# Binder variants against a YerC/YecD family TrpR-related protein

The target is a YerC/YecD family TrpR-related protein from Pseudomonadota.

Target sequence: MLADDLAEAIALLRNAGDARALLADLCTPAEVHSLAERWQVAKLLDAGAMTYREIHDATGVSTTTIVRVARFLRQENNGGYRMLLDRVGGKL

Starting binder sequence: GEDEEALDAILDAIMDAAEDILKEAAKNGGKKSKKEVKEALKQEAKEIIEEYGGDASEEVRDEATDLGYFLAEEYADEYEKEMEEEEEEEQ

Predicted complex (target, then binder):
Amino acid sequence: MLADDLAEAIALLRNAGDARALLADLCTPAEVHSLAERWQVAKLLDAGAMTYREIHDATGVSTTTIVRVARFLRQENNGGYRMLLDRVGGKL
Amino acid sequence: GEDEEALDAILDAIMDAAEDILKEAAKNGGKKSKKEVKEALKQEAKEIIEEYGGDASEEVRDEATDLGYFLAEEYADEYEKEMEEEEEEEQ
């Protein structure tokens, strides 16, 4: 499975420097930007202090992207956002 | 692109309509149930998608439905919380 092969390679990353290098090689700059926007939105949604409109106004991220991220965080939960949000957020 | 712009417009309209539906339901003293509000929200989303999505691809309409129904669930949950808080304050 191509996706499983990639996931195994990602699991070998040791730190943020390794991750940044891999993203730079695998992705176009636009693709990295898109991923970064989704991560930023996930953090804002989890913090719970902003409405969807406030997130859009603050970040410029499209309503569609914000709602897609919200759906994956809250309804169609694969666990990826939740896992990392818990680790990054700590005691926010 | 044009599909992303259409989807943004549809979702913005759904959120506007949902806010109005919740305000109206709250004015009636919570007389509508969560189920009734959710059905109204889903029906309104469906009508908006048909109006805005008439020229949009089936893929845009399908995603708009998925995201619109997700929004309907969220707004219905918000309504239930507001009505429960009002009942507790009146106790």
């Amino acid at each position: 499975m191509l996706a499983d092969d990639l996931a195994e390679a990602i699991a070998l990353l040791r730190n943020a420097g390794d991750a940044r290098a891999l993203l730079a090689d695998l992705c176009t700059p636009a693709e990295v930007h898109s991923l970064a926007e989704r991560w930023q939105v996930a953090k804002l949604l989890d913090a719970g202090a902003m409405t969807y409109r406030e997130i859009h106004d603050a970040t410029g991220v499209s309503t569609t992207t914000i709602v897609r991220v919200a759906r994956f965080l809250r309804q169609e939960n694969n666990g990826g956002y939740r896992m990392l949000l818990d680790r990054v957020g700590g005691k926010l | 692109g044009e599909d992303e712009e259409a989807l943004d417009a549809i979702l913005d309209a759904i959120m506007d309509a949902a806010e109005d539906i919740l305000k109206e339901a709250a004015k009636n003293g919570g007389k509508k149930s969560k189920k009734e509000v959710k059905e109204a929200l889903k029906q309104e989303a469906k009508e908006i998608i048909e109006e805005y999505g008439g020229d949009a691809s089936e893929e845009v309409r399908d995603e708009a439905t998925d995201l619109g129904y997700f929004l309907a669930e969220e707004y219905a949950d918000e309504y239930e919380k507001e009505m429960e808080e009002e009942e507790e304050e009146e106790q």

All structures and binding outcomes here are computed predictions, not measurements.

## The contact faces of helices 1 and 3

Variant 1 changes binder glutamate 63 to isoleucine and phenylalanine 70 to valine, both in helix 3. In the parent (the best design so far), Glu63 forms a salt bridge with target Arg68, and Phe70 lies against target Val67, Ala70, Arg71, Arg74 and Gln75. The predicted effect is unfavorable for binding. Ile63 only grazes Arg68, while Val70 loses Ala70 and Arg74, though it adds a backbone hydrogen bond to Gln75. Lost charge pairing and reduced packing may both contribute.

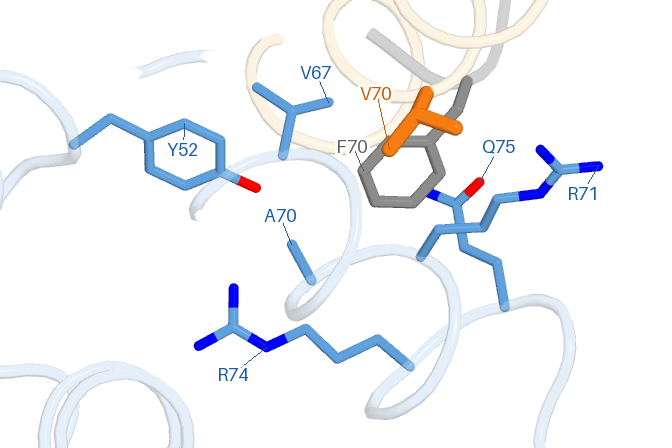
Phenylalanine 70 to valine near target Val67, Arg71 and Gln75, with the old side chain gray, the new one orange and target residues blue. Only one of the repeated predictions is pictured each time, with dashes for its possible hydrogen bonds; the text goes by what most predictions agree on, which may be fewer bonds.

Variant 2 changes binder aspartate 8 to leucine and methionine 15 to tryptophan in helix 1. Asp8 hydrogen-bonds to target Thr64, including its backbone, and Met15 rests on target Tyr52 and Arg53. This variant is expected to bind far more weakly than the parent. The model cannot place it reliably on the target. Leucine has no side-chain hydrogen-bonding group and tryptophan may be too bulky, but their effects cannot be separated.

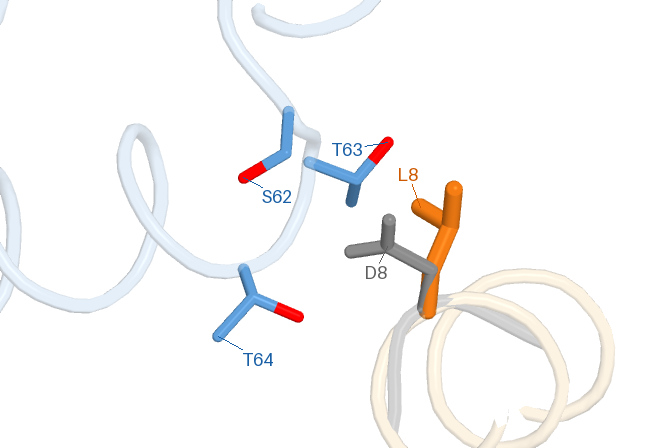
Aspartate 8 to leucine near target Ser62, Thr63 and Thr64, with the variant laid onto the parent's pose.

Variant 3 changes binder aspartate 12 to asparagine in helix 1, where Asp12 hydrogen-bonds to target Thr63. The target is predicted to associate more readily with this variant, which becomes the parent. Asn12 keeps the hydrogen bond and also packs against Thr63, and binder Asp8 gains a hydrogen bond to that threonine's backbone. A neutral amide probably settles against the uncharged threonine more easily than a carboxylate, which is costly to strip of water.

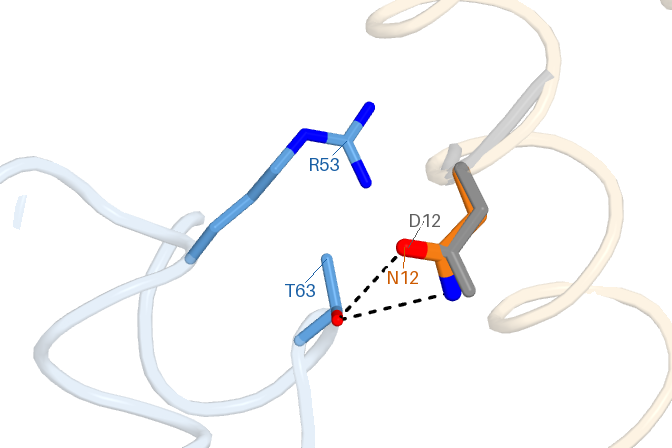
Aspartate 12 to asparagine, with target Arg53 and Thr63.

Variant 4 changes binder glutamate 4 to alanine and methionine 15 to leucine in helix 1. Glu4 pairs with target Arg68, and Met15 contacts target Tyr52 and Arg53. In this model, the edits appear to leave the binder worse at binding. Ala4 merely brushes target Thr64, and Leu15 retains only Tyr52. The missing salt bridge or leucine's shorter, branched shape could be responsible.

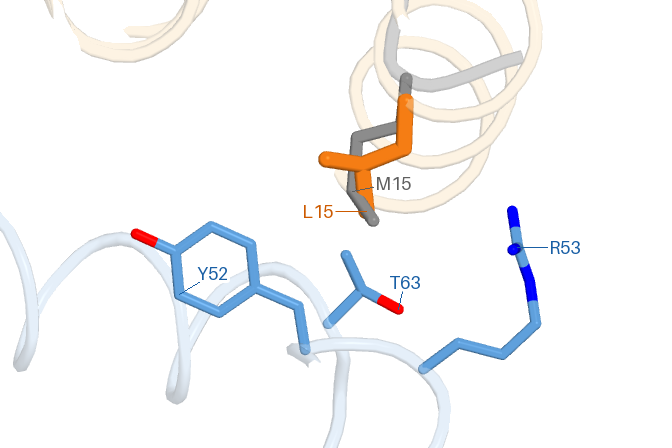
Methionine 15 to leucine, with target Tyr52, Arg53 and Thr63.

## Outlying positions and helix 1

Variant 5 changes binder glutamate 87 to leucine, near the end of helix 3, where Glu87 has no stable target contact. The predicted affinity, set against the parent, comes out about even. Leu87 also stays clear of the target, so its hydrophobic side chain presumably finds nothing there to cover. The parent is kept.

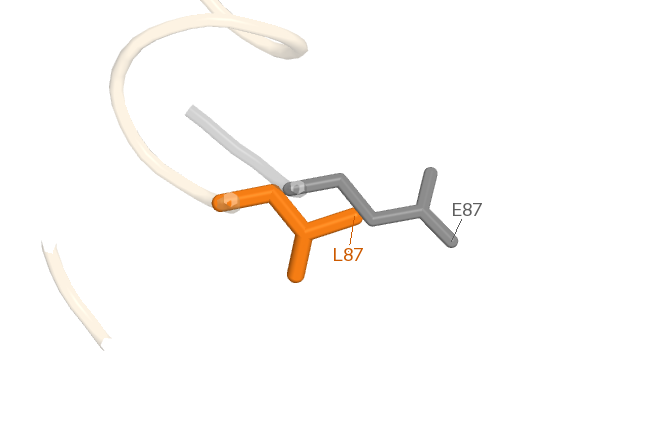
Glutamate 87 to leucine, with no target residue close enough to draw.

Variant 6 changes binder glutamate 58 to glutamine and glutamate 88 to alanine, at opposite ends of helix 3. Neither glutamate engages the target. The computed effect on binding is roughly neutral, and the parent stays. The replacements form no lasting contacts either, suggesting that these outlying charges matter little.

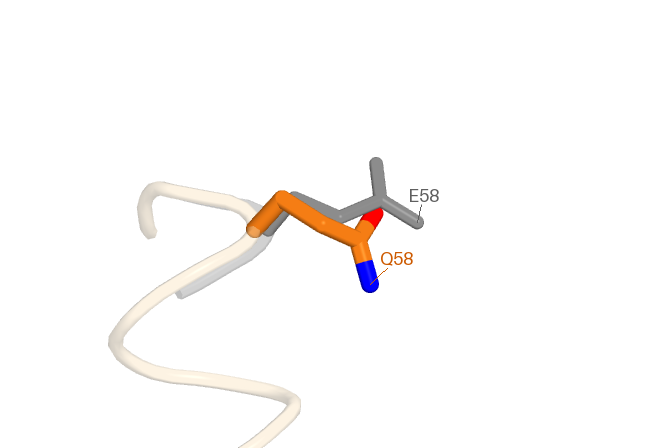
Glutamate 58 to glutamine, with no target residue within drawing range.

Variant 7 changes binder leucine 7 to asparagine in helix 1, where Leu7 packs against target Thr64. The variant is expected to show weaker binding than the parent. Asn7 still touches Thr64, and binder Glu4 gains hydrogen bonds with target Ser62 and Thr64, evidently without compensating. The threonine's methyl group probably favors a nonpolar neighbor at this position.

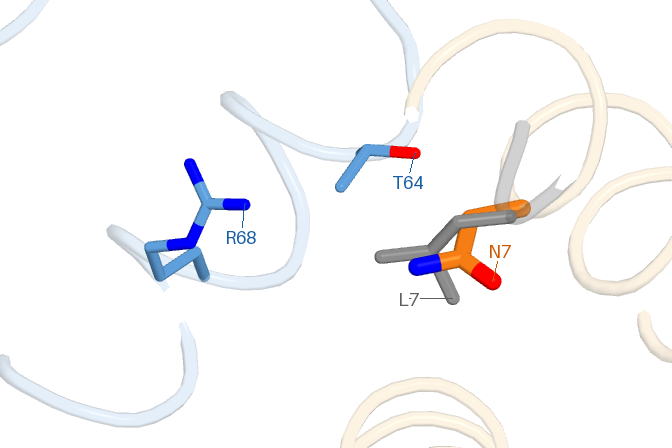
Leucine 7 to asparagine, with target Thr64 and Arg68.

Variant 8 changes binder alanine 18 to valine in helix 1 and serine 57 to valine in the loop before helix 3. Neither original residue holds a target contact. The modelled variant associates less readily than the parent. Both valines remain off the interface, but binder Met15 loses its packing on target Tyr52. An indirect disturbance is plausible, since valine is bulkier than either residue and suits helices less well than alanine.

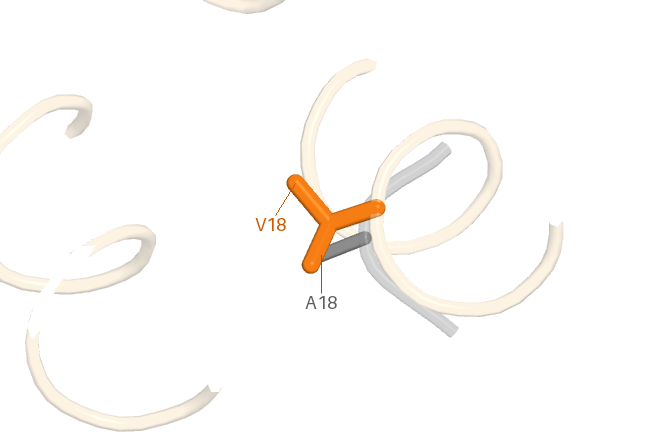
Alanine 18 to valine, with no target residue near enough to show.

## Helix 3 and the flanking sites on helix 1

Variant 9 changes binder glutamate 63 to leucine, at the helix 3 position that pairs with target Arg68. In this model, the edit appears to make the binder worse at binding. Leu63 makes only glancing contact with Arg68, and binder Phe70 slips off target Arg74. Together with the isoleucine in variant 1, this suggests that a hydrophobic side chain cannot replace the carboxylate here.

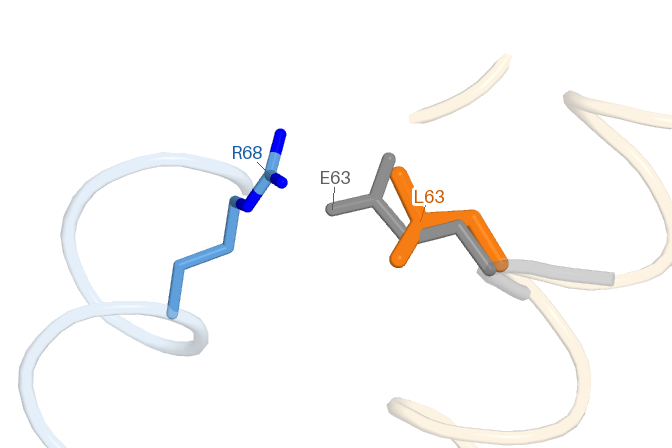
Glutamate 63 to leucine, with target Arg68.

Variant 10 changes binder aspartate 66 to threonine and glutamate 78 to isoleucine in helix 3. Asp66 lies against target Arg71, whereas Glu78 has no persistent target contact. The predicted affinity comes out ahead of the parent's, and both edits are carried forward in the new parent. Thr66 also lies against Arg71, and Ile78 stays off the target. These contacts do not explain the gain, which cannot be assigned to either edit alone.

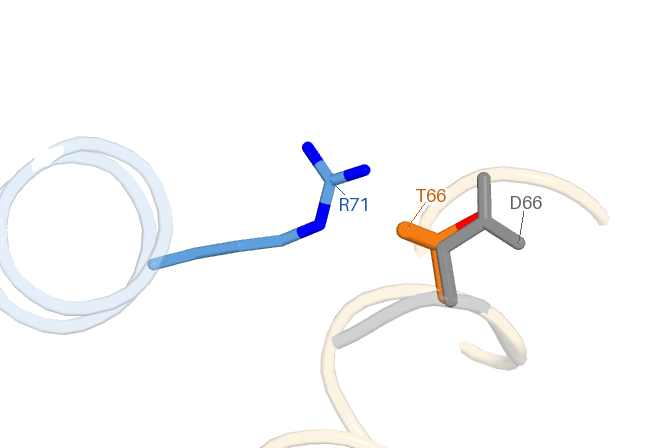
Aspartate 66 to threonine, with target Arg71.

Variant 11 changes binder glutamate 5 to arginine and alanine 26 to leucine, two helix 1 positions without steady target contacts. The predicted effect is about neutral for binding, so neither edit is retained. The new side chains do not engage the target, which probably explains why the reversed charge and added bulk are tolerated.

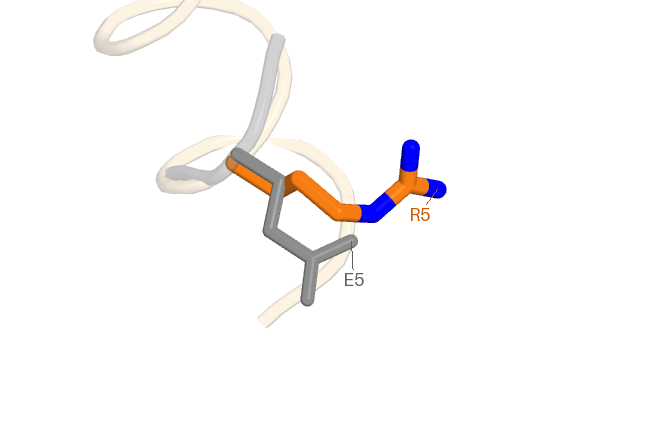
Glutamate 5 to arginine, with no target residue close enough to draw.

Variant 12 changes binder glutamate 19 to aspartate in helix 1 and leucine 67 to phenylalanine in helix 3. Glu19 forms a salt bridge with target Arg53, and Leu67 nestles against target Val67, Arg68 and Arg71. Binding is expected to be far weaker than the parent's. Asp19 only skims target Thr51 and Arg53, while Phe67 sits on target Tyr52 and Val67. The binder shifts: its Tyr75 reaches target Thr51 and Tyr52, and its Leu7, Asp8 and Leu11 lose contacts with target Thr64. The shorter acid may lack reach, the ring may displace the helices, or both.

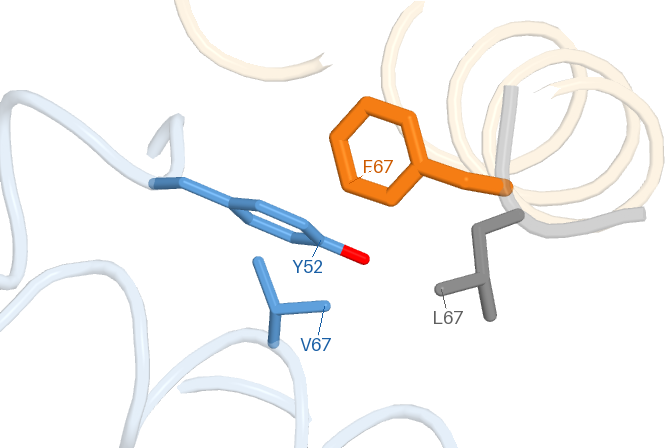
Leucine 67 to phenylalanine near target Tyr52 and Val67, with the parent laid onto the variant's pose.

Variant 13 changes binder phenylalanine 70 to glutamate in helix 3, where the ring covers target Val67, Ala70, Arg71, Arg74 and Gln75. The target is predicted to associate less readily with this variant than with the parent. Glu70 keeps that packing except for Gln75, and adds a hydrogen bond to target Tyr52 and a salt bridge with Arg74. However, binder Asn12, Met15 and Leu67 lose packing on target Thr63, Tyr52 and Arg71, respectively. Consistent with variant 1, this patch seems to favor a broad nonpolar ring, even over new polar bonds.

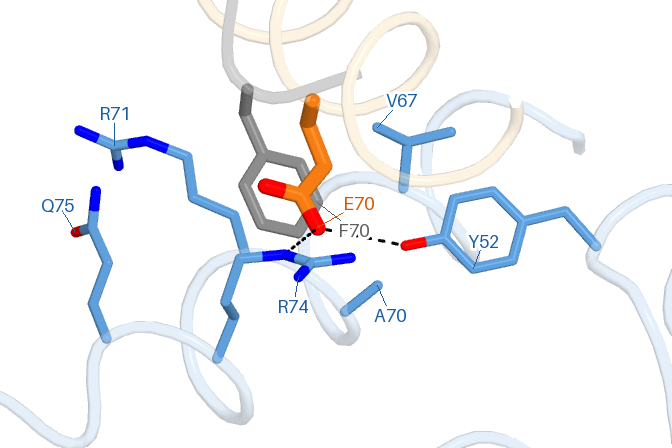
Phenylalanine 70 to glutamate, with target Tyr52, Val67, Ala70, Arg71, Arg74 and Gln75.

## Positions around the interface

Variant 14 changes binder alanine 76 to serine in helix 3, where Ala76 has no stable target contact. In this model, the edit appears to leave the binder little better or worse at binding, and it is not kept. The small added hydroxyl finds no lasting partner on the target.

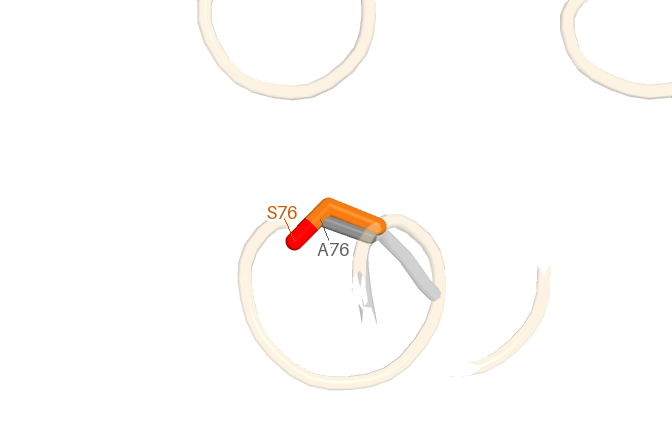
Alanine 76 to serine, with no target residue within drawing range.

Variant 15 changes binder lysine 42 to arginine in helix 2, where Lys42 does not engage the target. The computed affinity comes out roughly level with that of the parent, which stays. Arg42 preserves the charge and likewise makes no steady contact, so the interface probably senses little difference.

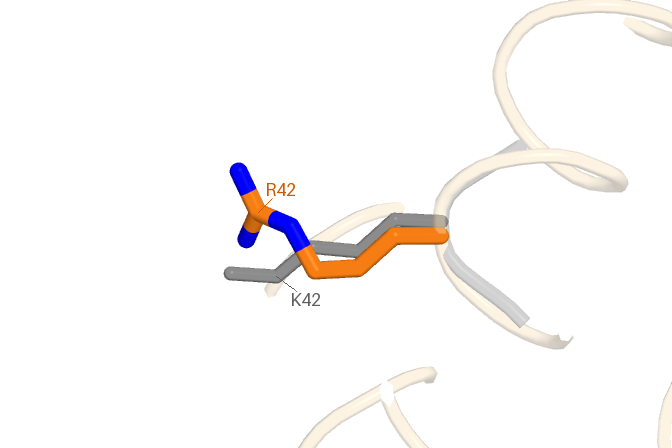
Lysine 42 to arginine, with no target residue near enough to show.

Variant 16 changes binder alanine 18 to valine and asparagine 28 to glutamine, both in helix 1 and without stable target contacts. The predicted effect is unfavorable for binding. Neither replacement engages the target, and binder Tyr75 gains packing on target Tyr52, so the contacts do not explain the decline. Val18, shared with variant 8, is the likelier cause, although it is never tested alone.

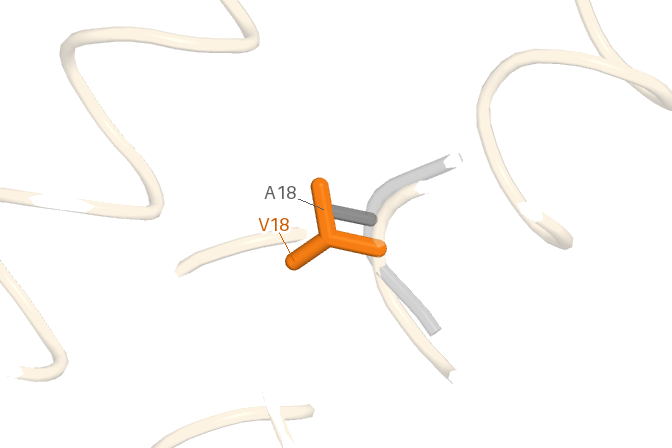
Alanine 18 to valine, with no target residue close enough to draw.

## The whole interface

The best design is variant 10, which carries aspartate 12 to asparagine, aspartate 66 to threonine and glutamate 78 to isoleucine. It is predicted to bind better than the starting design, with a confidently modelled interface.

Final binder sequence: GEDEEALDAILNAIMDAAEDILKEAAKNGGKKSKKEVKEALKQEAKEIIEEYGGDASEEVRDEATTLGYFLAEEYADIYEKEMEEEEEEEQ

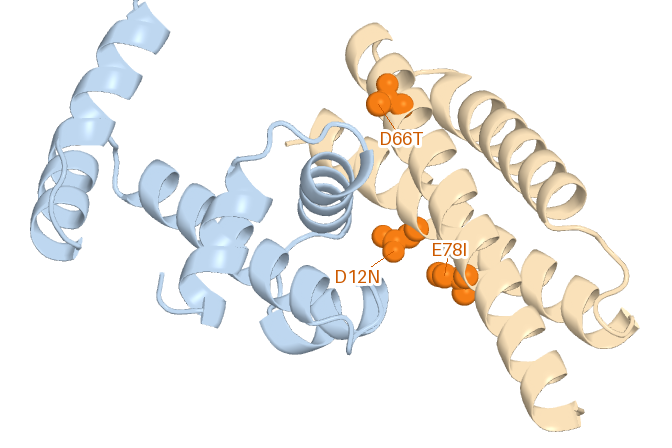
The final complex, with the target pale blue, the binder pale orange and side chains that differ from the start as orange spheres.

The predictions favor a nonpolar center bordered by polar partners. On binder helix 3, Leu67, Phe70 and Leu71 surround target Val67, with an aromatic ring preferred at position 70. On helix 1, Leu7 and Leu11 cover target Thr64 and Met15 meets target Tyr52. Binder Asp8 hydrogen-bonds to Thr64, and a neutral amide at position 12 suits target Thr63.

Binder acids meet the target's arginines: Glu4 and Glu63 at Arg68, Asp16 and Glu19 at Arg53, and Glu74 at Arg74. Of these, only Glu63 is tested alone. Binder Thr66, against target Arg71, is favored in combination with Ile78.

The predictions argue against a hydrophobic residue at binder position 63, a polar one at 7 and an acid at 70. Paired edits also counsel caution with valine at 18, extra bulk at 15 or 67, replacing Asp8, and shortening the side chains at 4, 15 or 19. The other edits tried away from the interface, at 5, 26, 42, 58, 76, 87 and 88, barely change predicted binding.